The surface our binder covers lies in the C-terminal half of a helix-turn-helix transcriptional regulator. It is a patch of helices and loops where serines and an asparagine sit alongside arginines, prolines and aromatic rings.

Here is the target: MHDEQRTEQVFVAGTDNVINVPVESTPPHCNWHRADILCAIRKAGSSLSALSREAGLSSSSLSNVFYRPWPRAERIIAEFLDKDPAEIWPERYR

And here is the starting design, a minibinder of 75 residues: HERRVRRALRRAFRALDRAQGRVGAPVPARRFRRFKRAFRRFVRAIKKSPRAERKYRGHYDFLADNFEDLAERVQ

Predicted complex (target, then binder):
């Protein structure tokens, strides 16, 4: 259930804009994929396990955020990426 | 032993899902009690072995943190 439903200024009549994908109805904001979150963390110079340890948790603890809502972990990751948690997990913050 | 820990973990997750609702919402006391019971069973199961405590420490951290959060929102 991934992004193929996305908008992103899809195809404004003038072709000068960004190219995108079709949208059927008002598309919901979707959570980032786990892979994209992990990639973003690594590109910013850390790792999920490092963030977990820096928070005083077991190195495997933060991975639980991918399976169930965990507001503390969501804040830790989002703040590291300089974002709000609702930007990363919009479905959890509706 | 491993199967027993995983079963207790699944039950704790299910009870958490039923109690949690949307982020920040009030928690019915009955659902919190069910989660608390399931969490205790999980903790008891992993305490039977140091290996299980290490292997499931991440799950414990997650569940314990949510236990405290839910406890503050019980009606």
């Amino acid at each position: 259930m991934h992004d193929e439903q996305r908008t992103e200024q899809v195809f404004v009549a003038g072709t000068d804009n960004v190219i995108n994908v079709p949208v059927e109805s008002t598309p919901p904001h979707c959570n980032w994929h786990r892979a994209d979150i992990l990639c973003a963390i690594r590109k910013a110079g850390s790792s999920l396990s490092a963030l977990s340890r820096e928070a005083g948790l077991s190195s495997s603890s933060l991975s639980n955020v991918f399976y169930r809502p965990w507001p503390r972990a969501e804040r830790i990751i989002a703040e590291f990426l300089d974002k709000d948690p609702a930007e990363i997990w919009p479905e959890r913050y509706r | 032993h491993e199967r027993r820990v995983r079963r207790a973990l699944r039950r704790a997750f299910r009870a958490l899902d039923r109690a949690q609702g949307r982020v920040g919402a009030p928690v019915p006391a009955r659902r919190f009690r069910r989660f608390k019971r399931a969490f205790r069973r999980f903790v008891r199961a992993i305490k039977k072995s140091p290996r299980a405590e290490r292997k499931y420490r991440g799950h414990y951290d997650f569940l314990a943190d949510n236990f405290e959060d839910l406890a503050e929102r019980v009606q």

Every structure is computed, and every verdict on binding comes from a prediction about the interface, with nothing measured. Each trial makes a mutation in the incumbent, the best design so far, and is compared with it. We begin with a design that the modelling cannot place on the target with confidence.

Trial 1, F62W, is computed to be unfavorable. It enlarges an aromatic side chain in the binder's third helix. Neither version has a trustworthy position on the target, so there are no contacts to explain the decline.

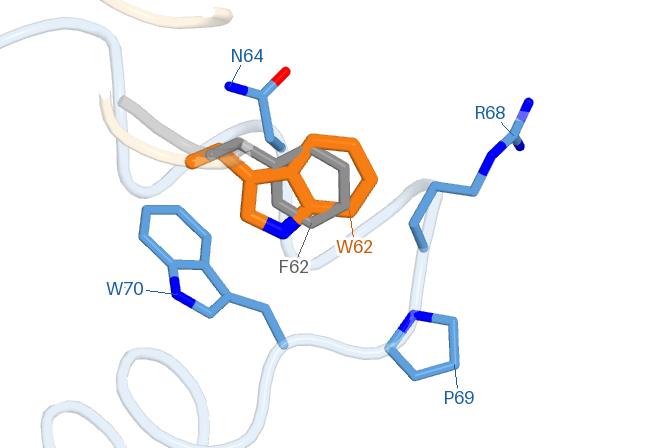
F62W near the target's Asn64, Arg68, Pro69 and Trp70, with the old side chain in gray, the new one in orange and target residues in blue. In every panel, a dashed line is a polar contact in that particular model; some don't hold up in repeat predictions, and the text doesn't count them.

In trial 2, D17E leaves predicted binding about where it was. The acidic side chain in the binder's first helix grows by one carbon and keeps its charge. The placement remains uncertain, and we keep the starting design.

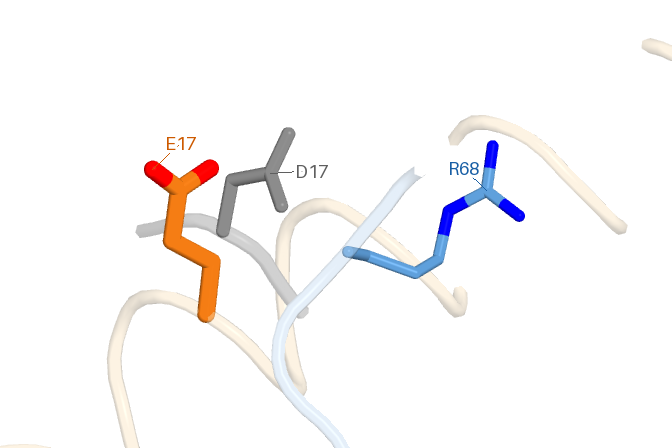
D17E shown with the target's Arg68.

Trial 3 brings D65N, which is predicted to diminish binding. An amide replaces a carboxylate in the binder's third helix, removing a negative charge. That could matter against a patch bearing arginines, but without a reliable pose it is only a guess.

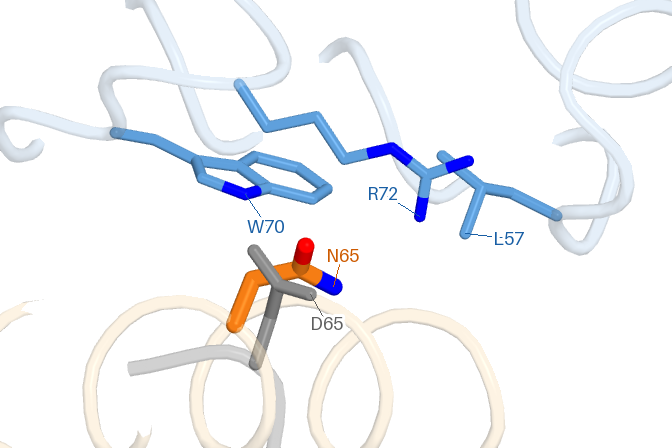
D65N with the target's Leu57, Trp70 and Arg72.

F62D, in trial 4, is computed to be unfavorable. The binder trades a hydrophobic ring for a short, charged side chain. It still finds no dependable seat, so we cannot tie the result to any contact.

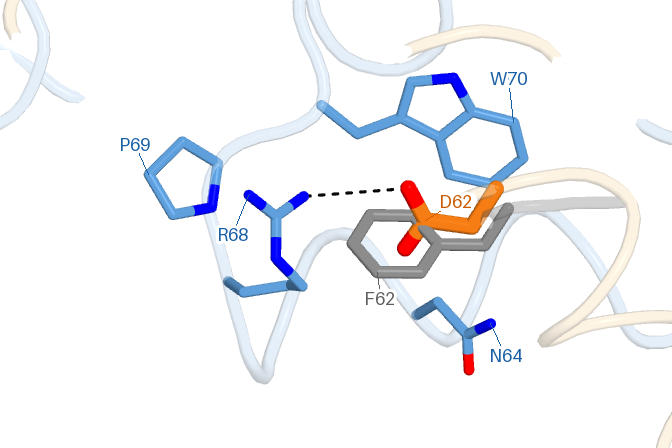
F62D beside the target's Asn64, Arg68, Pro69 and Trp70.

Trial 5, F62M, is predicted to boost binding greatly. Now there is a confident pose, with the binder's Met62 nestled against the target's Asn64, Arg68 and Trp70. Methionine is hydrophobic, slender and flexible, and it plausibly bends to fit where a rigid ring cannot. This design becomes the incumbent.

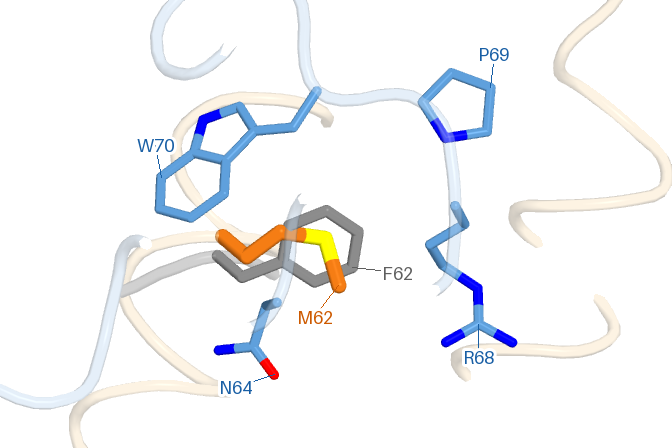
F62M among the target's Asn64, Arg68, Pro69 and Trp70.

In trial 6, D17W is computed to be strongly unfavorable. The binder's Asp17 forms a salt bridge with the target's Arg68, whereas tryptophan merely rests against that arginine. A ring can be a good neighbor for arginine, but here it seems a poor substitute for an opposite charge.

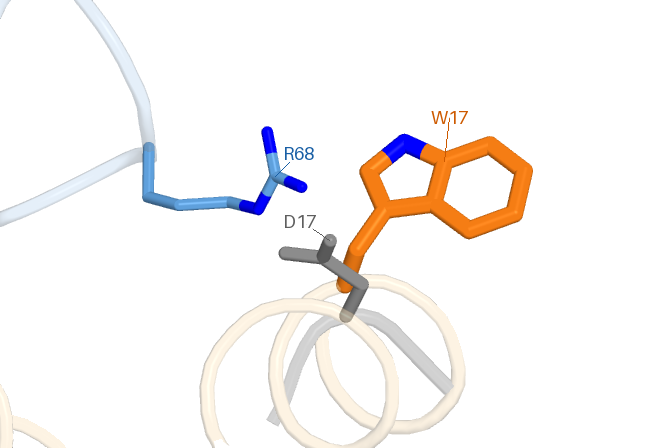
D17W next to the target's Arg68.

Trial 7 is M62E, and it is predicted to diminish binding sharply. Glutamate touches the same target residues as methionine, adding a hydrogen bond to Asn64 and a salt bridge with Arg68. But look elsewhere on the binder. Asp17 loses its own bridge to Arg68, Gln20 stops packing against the target's Pro69, and Val23 loses its backbone hydrogen bond with the target's Arg92. The new acid may compete for Arg68 and shift the whole binder.

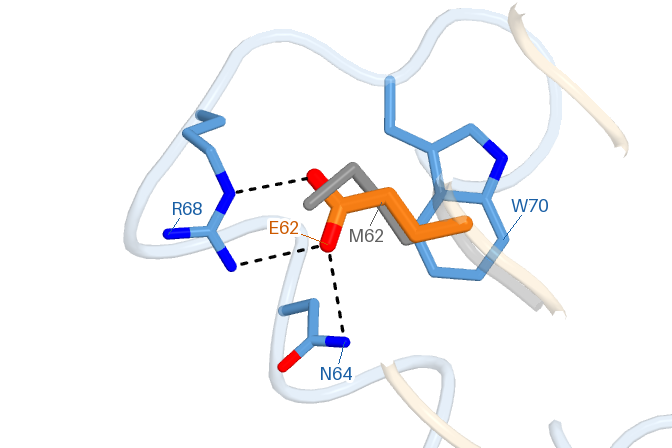
M62E with the target's Asn64, Arg68 and Trp70.

Q20L, our trial 8, is computed to be highly unfavorable. Gln20, in a binder loop, lies against the target's Pro69 and hydrogen-bonds to its backbone. A leucine side chain cannot make that bond, and with it the pose becomes uncertain. The polar tip of glutamine probably helps locate this loop.

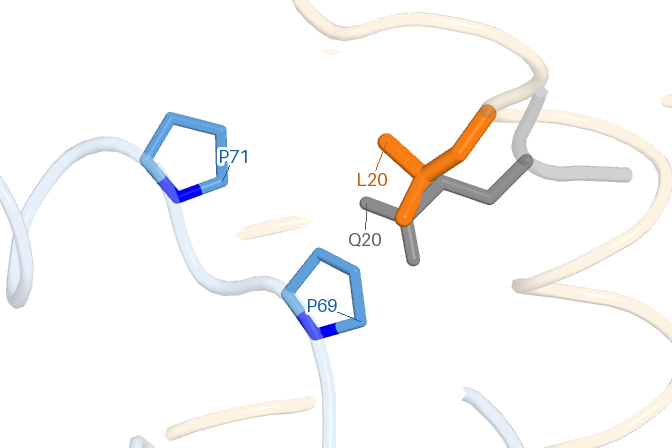
V-shaped leucine replacing glutamine in Q20L, near the target's Pro69 and Pro71.

With trial 9, V23W, predicted binding diminishes steeply. In the same binder loop, Val23 fits against the target's Pro71, Arg92 and Tyr93, and its backbone hydrogen-bonds to that of Arg92. Tryptophan leaves no reliable pose. Its bulk is likely too much for a spot where the backbones come so close.

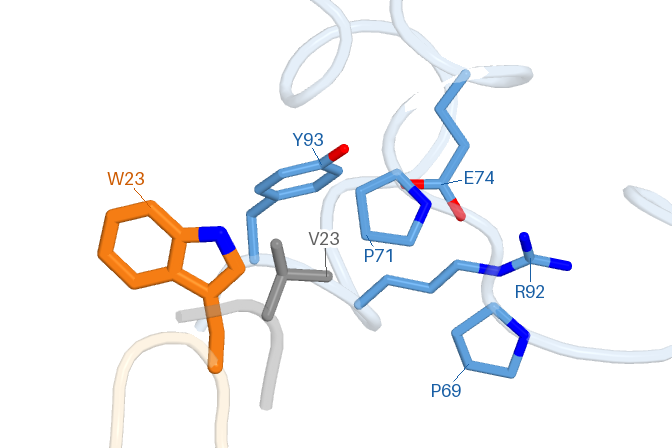
V23W amid the target's Pro69, Pro71, Glu74, Arg92 and Tyr93.

Trial 10, G21S, is computed to be favorable. Neither glycine nor serine at this binder loop position holds a lasting contact with the target, so the contacts do not explain the gain. Serine restricts the backbone more and might steady the loop between Gln20 and Val23. The incumbent now carries F62M/G21S.

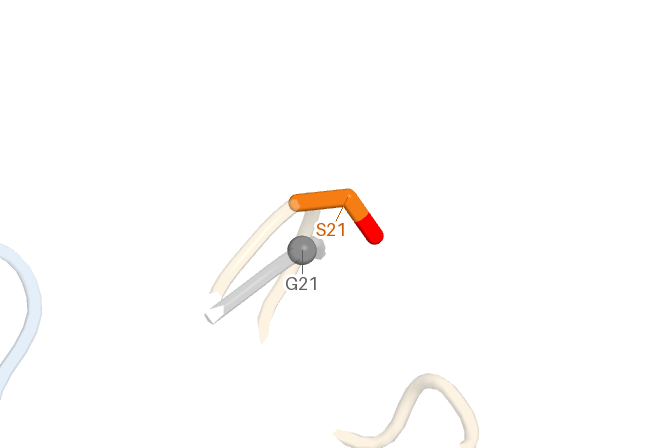
G21S, with no target residue near enough to be drawn.

In trial 11, M62Y is predicted to diminish binding greatly. Methionine's packing against the target's Asn64, Arg68 and Trp70 gives way to an uncertain placement. Tyrosine, like phenylalanine and tryptophan before it, is probably too broad and stiff for this site.

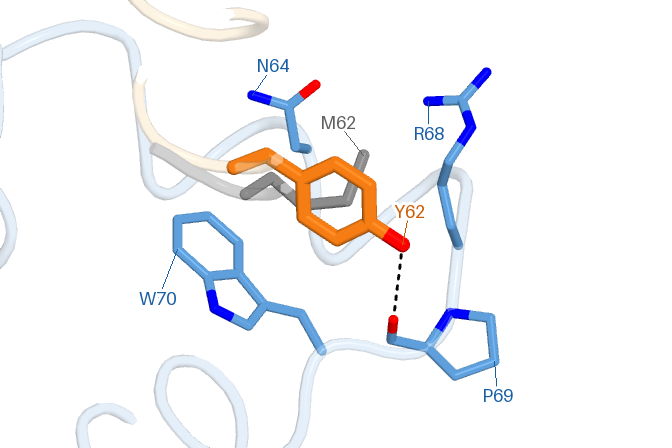
M62Y facing the target's Asn64, Arg68, Pro69 and Trp70.

V23Q, in trial 12, is computed to be very unfavorable. Glutamine preserves valine's packing against the target's Pro71, Arg92 and Tyr93, and the backbone bond too. It even adds a hydrogen bond to the target's Glu74, while the binder's Asp17 gains packing against Arg68. These contacts do not account for the loss, though partly burying a polar amide may cost more than the new bond repays.

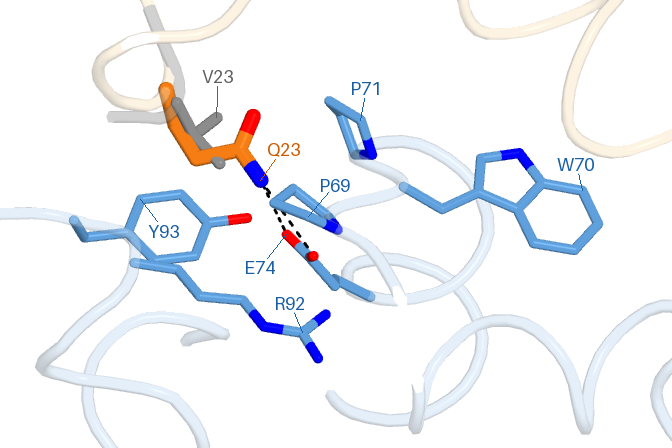
V23Q with the target's Pro69, Trp70, Pro71, Glu74, Arg92 and Tyr93.

Trial 13 introduces G58L, predicted to diminish binding severely. Gly58, in the binder's third helix, uses its backbone to hydrogen-bond with the target's Asn64. With leucine there, the binder can no longer be placed reliably. I would infer that having no side chain is what lets the helix approach so closely.

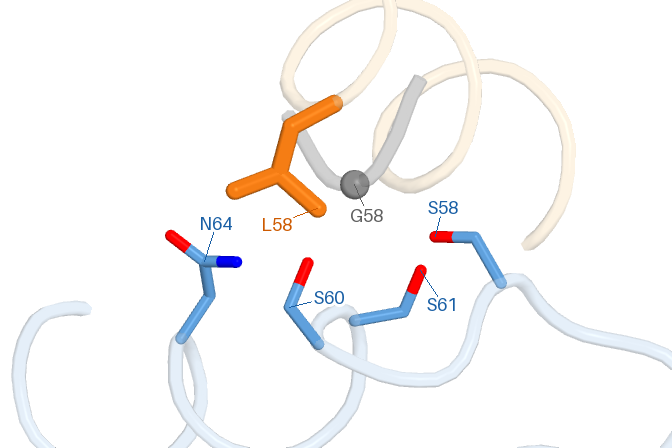
G58L near the target's Ser58, Ser60, Ser61 and Asn64.

Trial 14, M62F, is computed to be strongly unfavorable. The restored phenylalanine still meets the target's Asn64, Arg68 and Trp70, and the binder's Asp17 and Asp65 gain packing against Arg68 and Arg72, respectively. However, the binder's Arg22 parts from the target's Arg94, and its Asn66 loses a hydrogen bond to the backbone of Pro69. The ring seems to fit only by disturbing the surrounding interface.

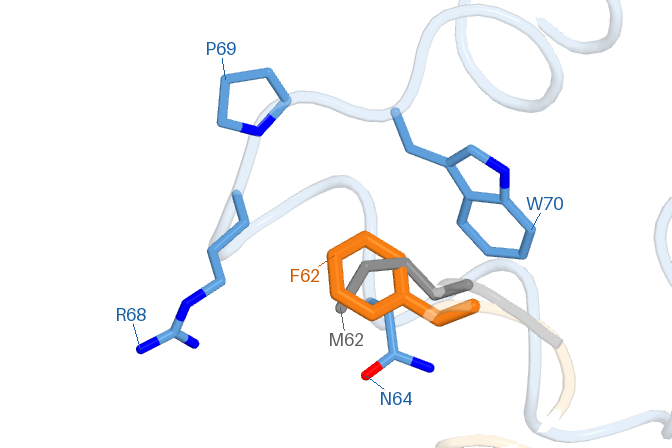
M62F against the target's Asn64, Arg68, Pro69 and Trp70.

R57Q, in trial 15, is computed to be roughly neutral. Arginine and glutamine at this position in the binder's third helix both lean on the target's Ser58, so the positive charge appears dispensable. The incumbent keeps its arginine.

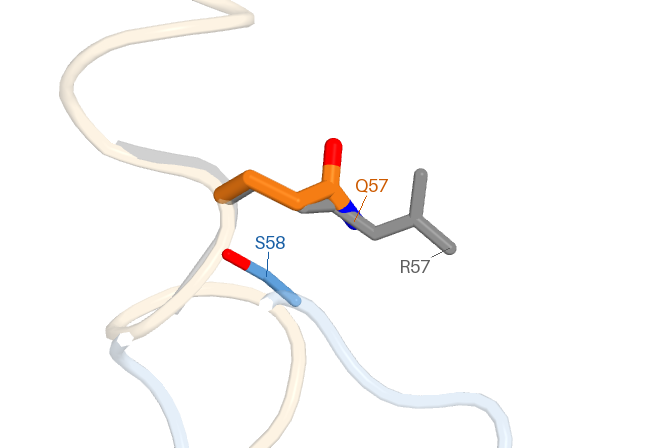
R57Q alongside the target's Ser58.

In trial 16, A64S is predicted to boost binding. This adds a hydroxyl in the binder's third helix, but neither residue touches the target consistently. The contacts offer no explanation, and the effect may be indirect. We carry F62M/G21S/A64S forward.

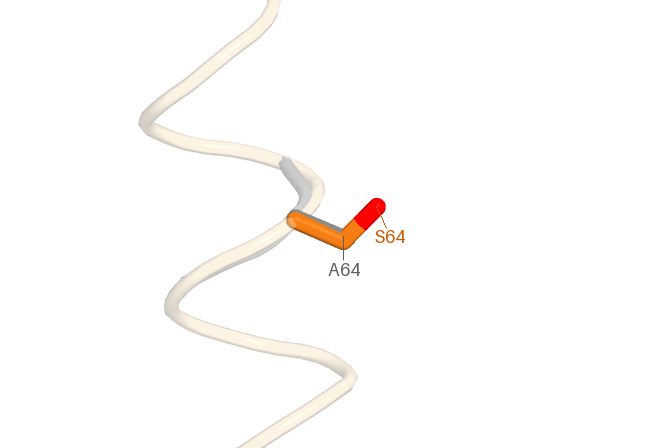
A64S, with no target residue within drawing range.

Trial 17 applies M62F to this updated incumbent, and it is predicted to diminish binding sharply. Phenylalanine keeps methionine's neighbors, and the binder's Asp17 again gains packing against the target's Arg68. The binder's Asn66 again loses its bond to the backbone of the target's Pro69, and this time Gln20 also stops packing against that proline. The repetition suggests that the ring loosens the hold around Pro69.

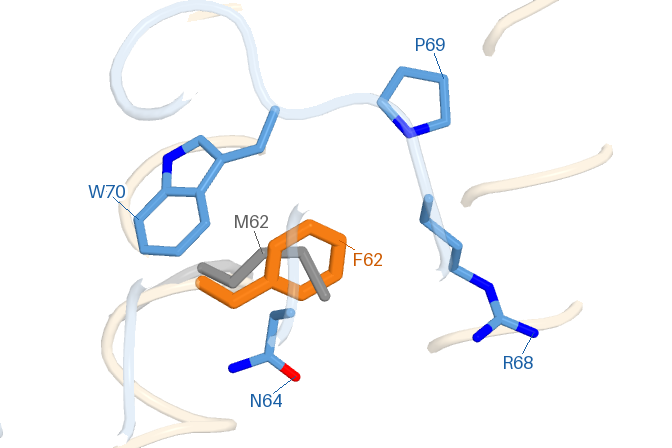
M62F in the design carrying Ser64, with the target's Asn64, Arg68, Pro69 and Trp70.

Trial 18 revisits D65N, which is computed to be unfavorable. This time we have contacts to read. The binder's Asp65 packs against and hydrogen-bonds to the target's Trp70, and forms a salt bridge with Arg72. Asparagine keeps the Trp70 contacts, and the binder's Asn66 gains packing there, but the bridge becomes an ordinary hydrogen bond. The charge itself probably matters, which agrees with trial 3.

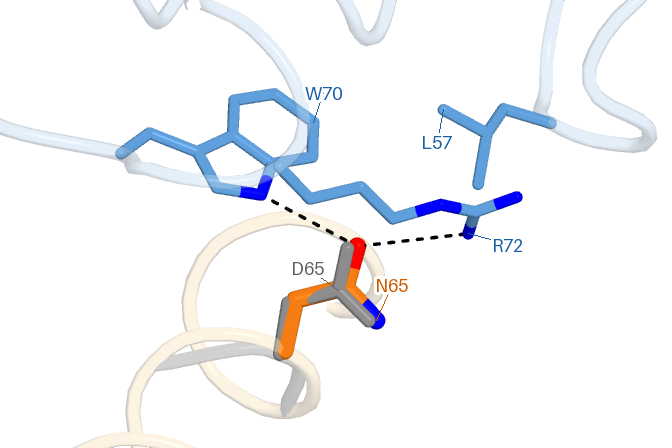
D65N in the design carrying Ser64, with the target's Leu57, Trp70 and Arg72.

F13L, in trial 19, is predicted to boost binding. In the binder's first helix, leucine packs against the target's Arg68 just as phenylalanine does. With the partner unchanged, the reason is unclear, although a smaller aliphatic side chain may sit more comfortably along the arginine. This design becomes the incumbent.

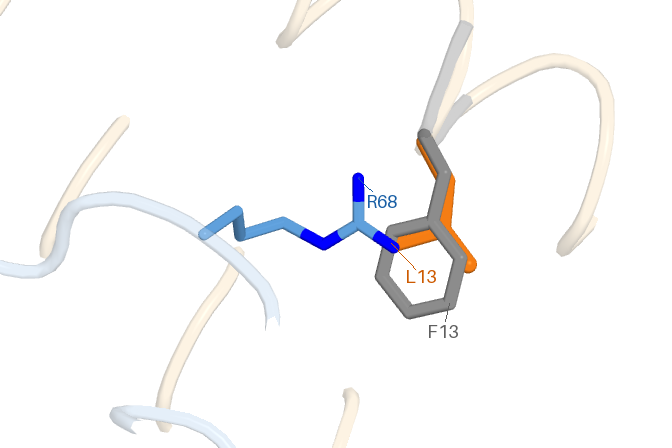
F13L beside the target's Arg68.

That gives us the best design of the run, F13L/G21S/F62M/A64S. It has a confidently modelled interface and is predicted to bind far better than the start.

Its sequence is: HERRVRRALRRALRALDRAQSRVGAPVPARRFRRFKRAFRRFVRAIKKSPRAERKYRGHYDMLSDNFEDLAERVQ

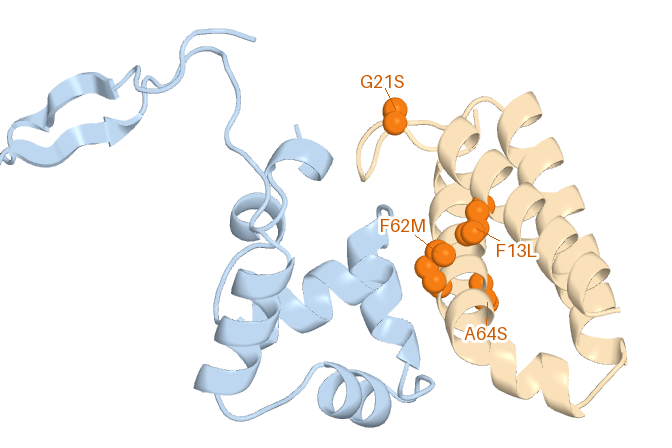
The whole final complex, with the target in pale blue, the binder in pale orange and the side chains that differ from the start as orange spheres.

So what does this target want from a binder? The predictions favor a flexible, uncharged side chain at binder position 62, against the target's Asn64, Arg68 and Trp70. Methionine outranks every aromatic and acidic alternative tried. They also favor acids facing the target's arginines, with Asp17 paired to Arg68 and Asp65 to Arg72, and leucine over phenylalanine at binder position 13.

In the binder's loop, the preference is for Gln20, whose amide can reach the backbone of the target's Pro69, and for compact, hydrophobic Val23 against Pro71, Arg92 and Tyr93. In the third helix, glycine at 58 suits the close approach to the target's Asn64. The binder's Asp61 hydrogen-bonds to the target's Ser58 backbone and to Ser61, and its Asn66 to the Pro69 backbone, though neither position is tested by mutation. Serines at binder positions 21 and 64 are favored without steady contact, and position 57 tolerates glutamine.

The predictions argue against bulk at binder positions 23 and 58, rings or acids at 62, a leucine at 20, and removing the charge at 17 or 65. They also warn against prizing an extra polar bond for its own sake: Glu62 and Gln23 both add such contacts, and both are predicted to bind much worse.